Recognition of an archaeal DUF2769 protein by a helical minibinder

The site on this archaeal DUF2769 domain-containing protein posed a problem of mixed chemistry. Nonpolar side chains lay among hydroxyls, backbone groups and a charged arginine, so a binder had to cover the greasy surface without leaving polar groups short of partners. All structures and outcomes described here were computed, and none was tested by experiment.

Target sequence: MEKFLQIAKSMEGMSKEELAKSLEGKKSMCICGNCPSYDECTKNKEELLFCAIGKSECMITMKGCVCPSCPVTSDMGLTHSYFCTRGSEKQQRGM

Starting sequence of the 87-residue binder: SILKFIYRNVKKYYKNPPEDPMEGINKLLYKLIYFVKSQSLSLKEKRYYSELIIYLINELIDKFVEDETMRKLFKKNIRNIAKEIEQ

Co-folded model of the target and the binder:
């Protein structure tokens, strides 16, 4: 089974508290704060981990995407990018 | 052949590089990985193609990704991802 699918299945089995703790751990690896597209709105809202949580609430003007360089990409088996404007990995896969 | 598939796709990237090099290289990486994983290969062959893909993708990163910090991080991810061929 593909790595992302294994992780997605594992997350479905988590309690709300387990999921929140897991996501907090992944936020520590997240490099969205260093992305050129990360603007004042996203910074003020402290948004991170769009790949898992979903599309930003902000109206982002994309200046490229650094997600392929993010440690979360290899950690979660992510194959998509531009999560902040296109949605999470799960959403982009139609899951 | 597997070599022909790999080099053809890498050459195609050099010929028509996409607007977003990191997204383009990442898509190419997974295309190559999935093709190699679909083949019936010995462990020695899996390792060979894993390292070949890493080498070729690193060359693309060096040429097309301008930011040094992003190059270093991307290369680390590339190695981690490509090693899944050997799984």
């Amino acid at each position: 089974m593909e790595k992302f699918l294994q992780i997605a299945k594992s997350m479905e089995g988590m309690s709300k508290e387990e999921l929140a703790k897991s996501l907090e751990g992944k936020k520590s690896m997240c490099i969205c704060g260093n992305c050129p597209s990360y603007d004042e709105c996203t910074k003020n809202k402290e948004e991170l981990l769009f790949c898992a949580i979903g599309k930003s609430e902000c109206m982002i003007t994309m200046k490229g995407c650094v997600c392929p360089s993010c440690p979360v990409t290899s950690d979660m088996g992510l194959t998509h990018s531009y999560f902040c404007t296109r949605g999470s990995e799960k959403q982009q896969r139609g899951m | 052949s597997i070599l022909k598939f790999i080099y053809r796709n890498v050459k195609k990237y050099y010929k028509n590089p996409p607007e977003d090099p990191m997204e383009g290289i990442n898509k190419l990486l997974y295309k190559l990985i999935y093709f190699v994983k679909s083949q019936s290969l010995s462990l020695k062959e899996k390792r060979y193609y894993s390292e070949l893909i890493i080498y070729l993708i690193n060359e693309l990163i060096d040429k097309f990704v301008e930011d040094e910090t992003m190059r270093k991080l991307f290369k680390k991810n590339i190695r981690n991802i490509a090693k899944e061929i050997e799984q």

The binder met the target mainly through helices 2 and 4. Each variant was compared with its parent, the best design up to that point.

1. D20L was predicted to reduce binding. In a binder loop, D20 had both packed against and hydrogen-bonded to target Y82. Leucine kept the packing but could not make the bond, a plausible cause of the decline. Elsewhere, binder E23, Y30 and Y34 gained packing, while M22, M70 and L73 lost some.

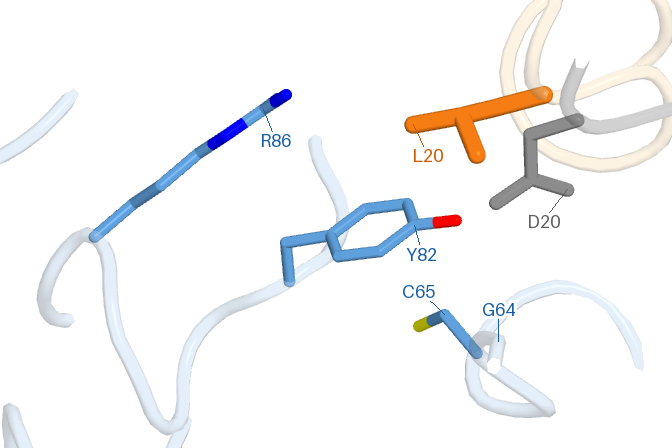
D20L near target C65, Y82 and R86, with the old side chain in gray, the new one in orange and target residues in blue. These views use one predicted model apiece and draw its polar contacts as dashes; the description keeps to bonds found in a majority of the models.

2. E23M with M70V gave a modelled interface far poorer than the parent's, with no reliable placement on the target. On helix 2, E23 had hydrogen-bonded to target S81, packed on Y82 and formed a salt bridge with R86. On helix 4, M70 had covered target I31 and V66. Methionine lacks the charge and valine the reach, but their effects could not be separated.

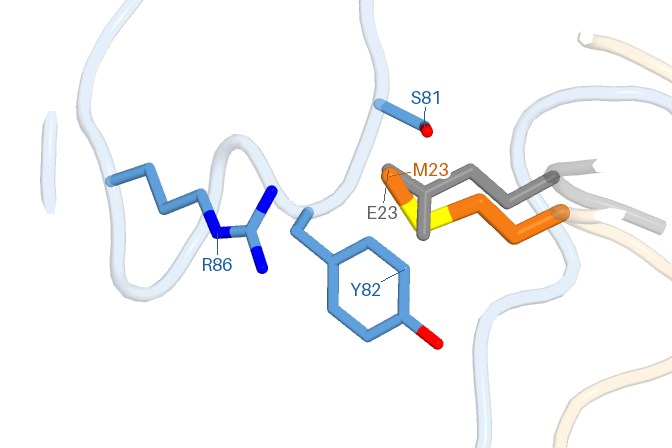
E23M beside target S81, Y82 and R86.

3. The L73I variant's affinity was estimated to be far below the parent's. L73, on helix 4, had rested against target S69, whereas the isomer yielded no dependable complex. Isoleucine branches closer to the backbone and may have fitted less well, though so modest a contact hardly explained so large a loss.

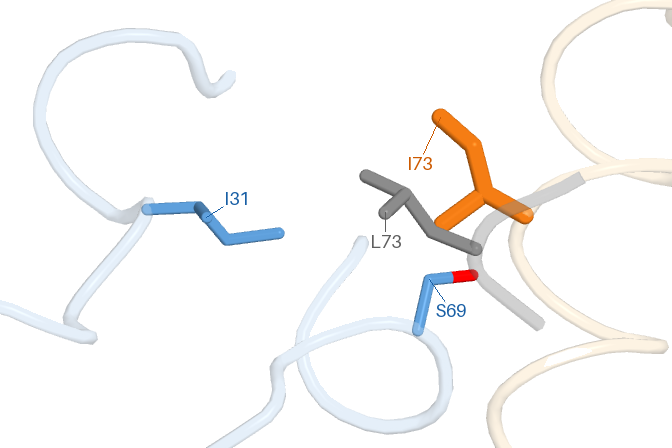
L73I near target I31 and S69.

4. For M70N with E84T, the prediction was weaker binding. N70 kept the backbone hydrogen bond to target S69, but its short, polar side chain lost the packing on I31 and V66. Threonine gave up the glancing contact of E84, on helix 4, with target K3, and the bond to target S74 passed from binder N77 to N80. The lost nonpolar cover was a plausible cause, although neither swap was isolated.

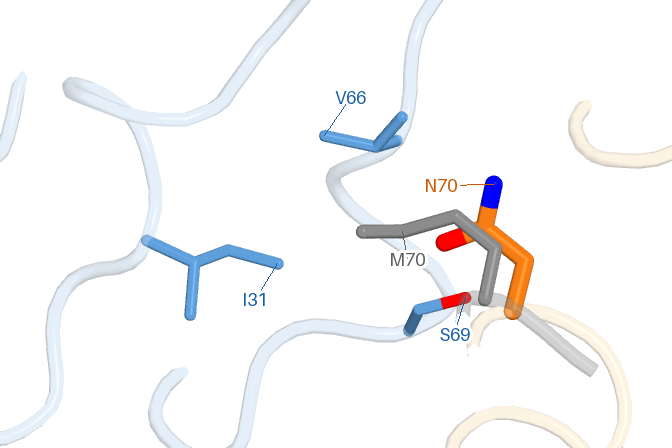
M70N with target I31, V66 and S69.

5. The interface of M22E with Y30R was computed to be much worse than the parent's, and no clear binding mode emerged. Both positions lay on helix 2, where M22 had packed on target V66 and P68, and Y30 had packed on T79 and hydrogen-bonded to the L78 backbone. Burying charge is costly because it must shed water, so either swap could have been responsible.

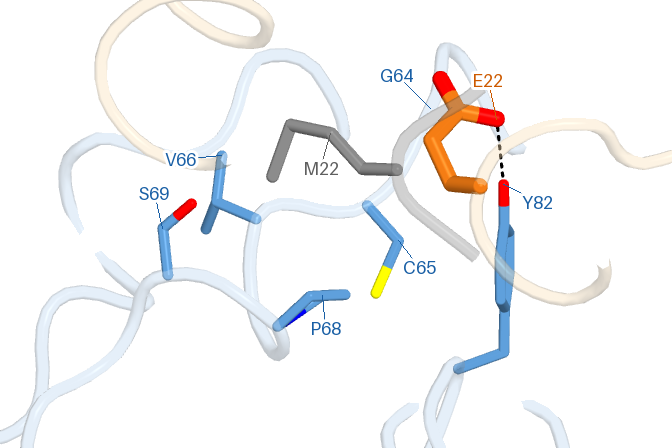
M22E near target V66, P68 and S69.

6. F74L with E84A had a far lower estimated affinity than the parent. The ring of F74, on helix 4, had lain against target P68 and S69, while E84 had only brushed K3. Leucine offers no flat aromatic face to a proline, but the variant could not be placed reliably, and the loss could not be assigned to F74L alone.

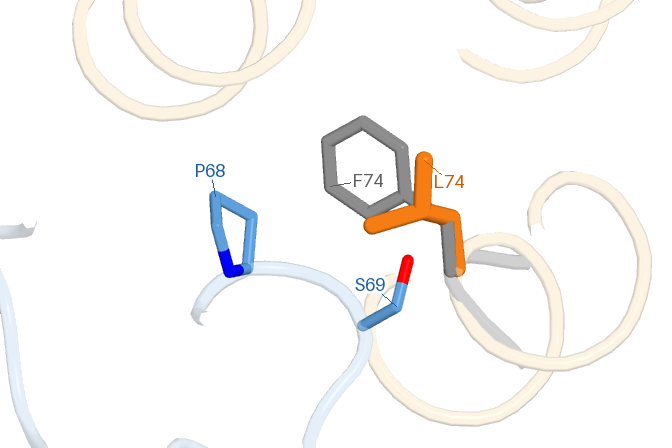
F74L by target P68 and S69, with the variant laid onto the parent's pose.

7. L73K was predicted to weaken binding greatly. Leucine's packing on target S69 gave way to a complex with no settled geometry. Since both a charged chain and a nonpolar isomer had fared badly, the position seemed to depend on leucine's particular shape, at the interface or within the binder's fold.

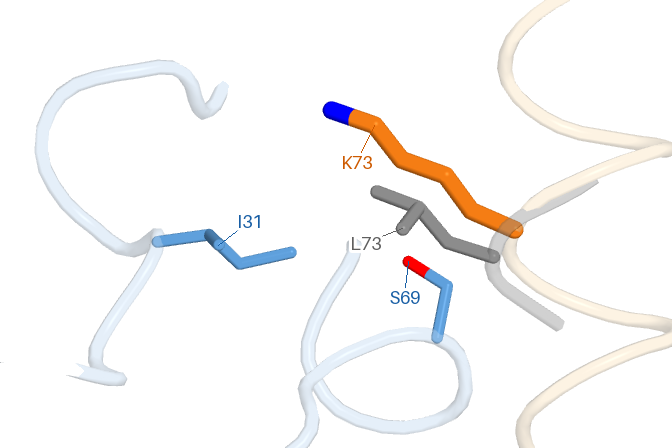
L73K near target I31 and S69.

8. E23A produced a modelled interface inferior to the parent's. Alanine merely grazed target P68, S81 and Y82, losing the hydrogen bond to S81 and the salt bridge to R86. The bond to target S74 again moved from binder N77 to N80. Glutamate's length and charge appeared well matched to this polar patch, although the binder still docked without them.

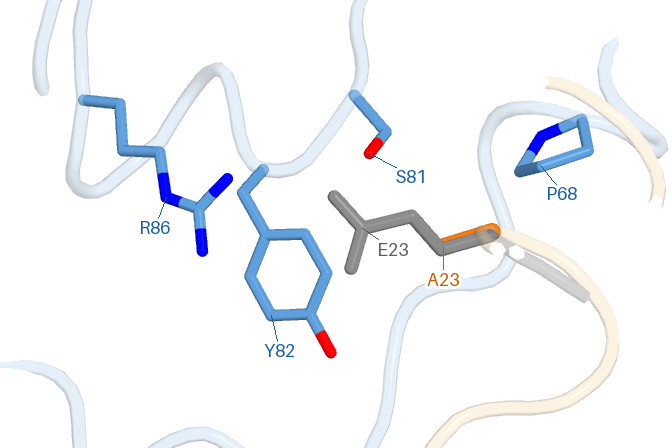
E23A among target P68, S81, Y82 and R86.

9. The affinity of N77G was estimated to fall far short of the parent's. From helix 4, N77 had hydrogen-bonded to the target backbone at P68 and C70 and to S74. Glycine has no side chain to supply these bonds and also tends to loosen helices. Either effect could explain why no convincing complex formed.

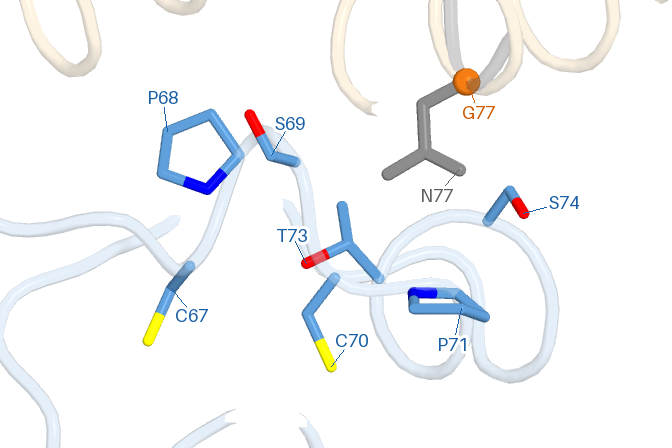
N77G facing target P68, C70 and S74, with the variant laid onto the parent's pose.

10. M70K was expected to bind much more weakly, and its position on the target was left uncertain. Lysine is about as long as methionine, but it would bring a charge to where M70 had covered target I31 and V66. The result suggested that this patch needed nonpolar character as well as reach.

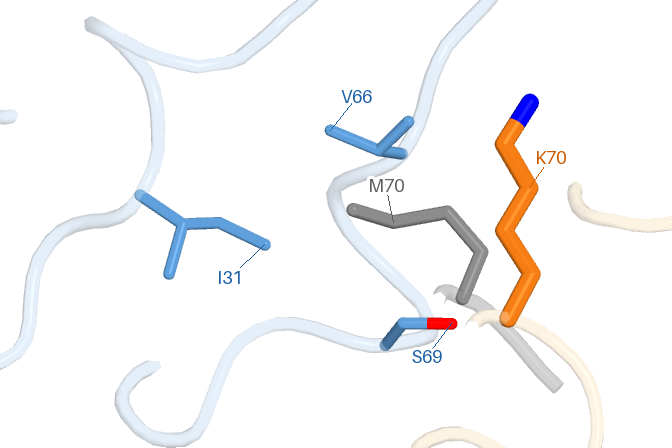
M70K with target I31, V66 and S69.

11. The computed interface of E84Q was about as good as the parent's. Glutamine kept glutamate's size, dropped its charge and made no lasting contact with the target. The faint approach to target K3 thus seemed to matter little, and the parent was retained.

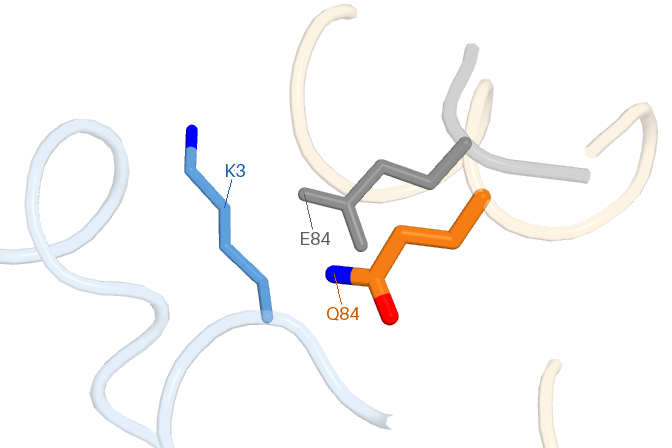
E84Q near target K3.

12. D20Q with F74M had a lower estimated affinity than the parent. Q20 still packed on and hydrogen-bonded to target Y82, and M74 still packed on P68 and S69, so the contacts did not explain the decline. Loss of aspartate's charge or of phenylalanine's rigid ring may have contributed.

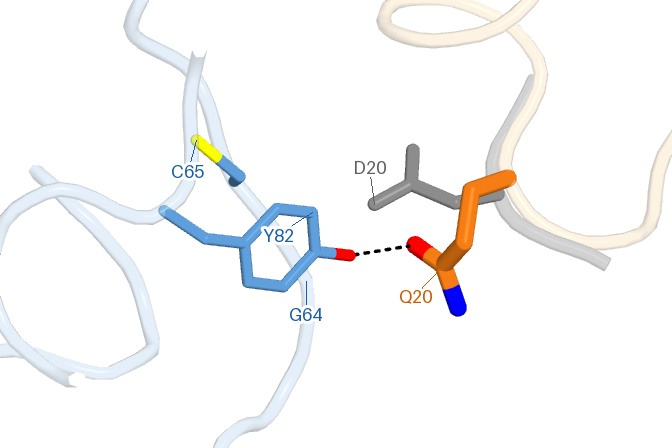
D20Q beside target G64, C65 and Y82.

13. M70F was predicted to enhance binding. Phenylalanine preserved the packing on target I31 and V66 and the backbone hydrogen bond to S69, and it added packing on P36 and S69. A broad nonpolar ring apparently covered this patch more fully, consistent with the poorer showing of variants bearing valine, asparagine or lysine here. This variant became the parent.

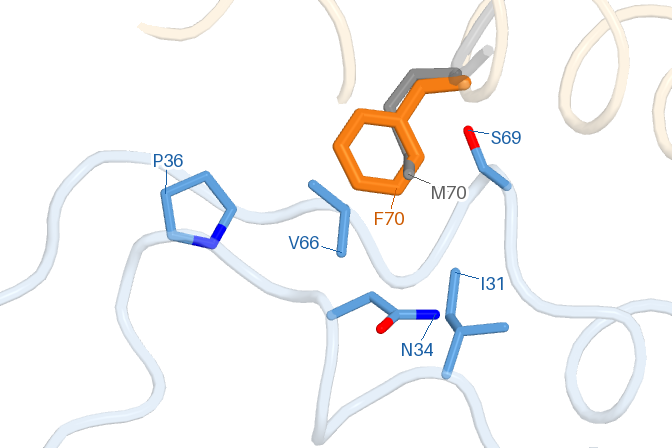
M70F among target I31, P36, V66 and S69.

14. N26L improved on the modelled interface of the new parent. On helix 2, N26 had packed against target P68 without hydrogen-bonding to the target. Leucine kept that contact, and binder Y30 gained packing on target L78. A hydrocarbon side chain probably suited the proline ring better than an amide did. The swap was carried forward alongside M70F.

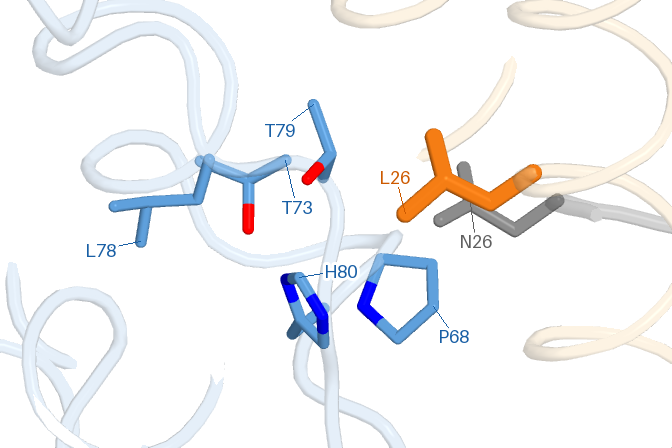
N26L near target P68, L78 and T79.

15. The E84A variant's affinity was estimated to be far lower than its parent's, with no trustworthy binding mode. E84 had scarcely reached target K3, and glutamine had been tolerated in the earlier parent, so the contacts offered no explanation. A long polar side chain may have helped the binder itself. The result also cautioned against blaming F74L for the outcome of variant 6.

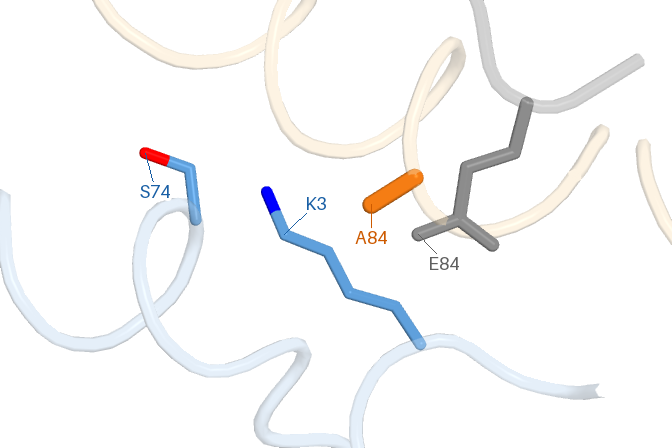
E84A near target K3 and S74, with the variant laid onto the parent's pose.

16. For Y13F with Y34D, the prediction was stronger binding. Position 13, on helix 1, made no persistent target contact as either residue. On helix 2, Y34 had hydrogen-bonded to target E2, whereas D34 had no steady partner on the target. The contacts did not account for the gain, and neither swap could be credited alone. Both were kept.

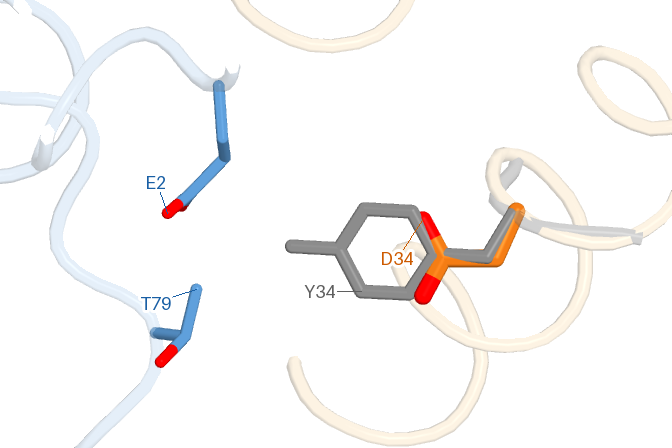
Y34D near target E2 and T79.

The best design overall carried Y13F, N26L, Y34D and M70F. It was predicted to bind far better than the starting design, through a confidently modelled interface.

Final sequence: SILKFIYRNVKKFYKNPPEDPMEGILKLLYKLIDFVKSQSLSLKEKRYYSELIIYLINELIDKFVEDETFRKLFKKNIRNIAKEIEQ

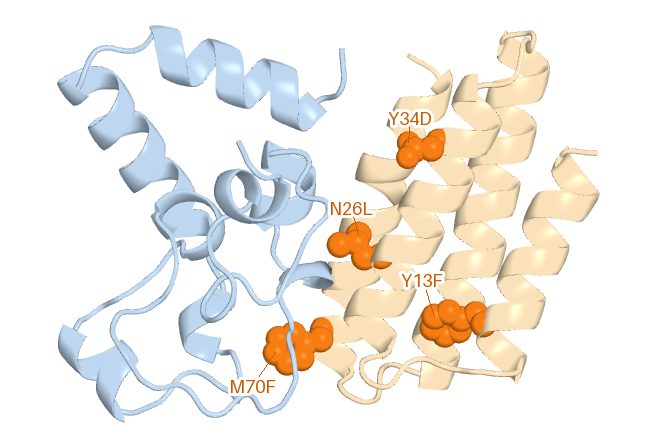
The final complex, with the target in pale blue, the binder in pale orange and side chains that differ from the start as orange spheres.

The predictions favored nonpolar cover over target I31, P36, V66, P68 and S69. This came from a large aromatic residue at binder position 70, leucines at 26 and 73, and the retained M22 and F74, although those two were never changed alone.

They also favored specific polar partners around that cover: binder N77 for the target's P68 and C70 backbone and S74, E23 for S81 and R86, and D20 for Y82 and, in the final complex, the C65 backbone. Binder Y30 remained against target L78 and T79 and I81 against S74, while the bond from Y34 to target E2 appeared dispensable.

The changes to avoid, by these predictions, were charge on the nonpolar patch, a change of shape at 73, and loss of the hydrogen-bonding side chains at 20, 23 and 77. Alanine at 84 was also disfavored, for reasons the interface did not reveal.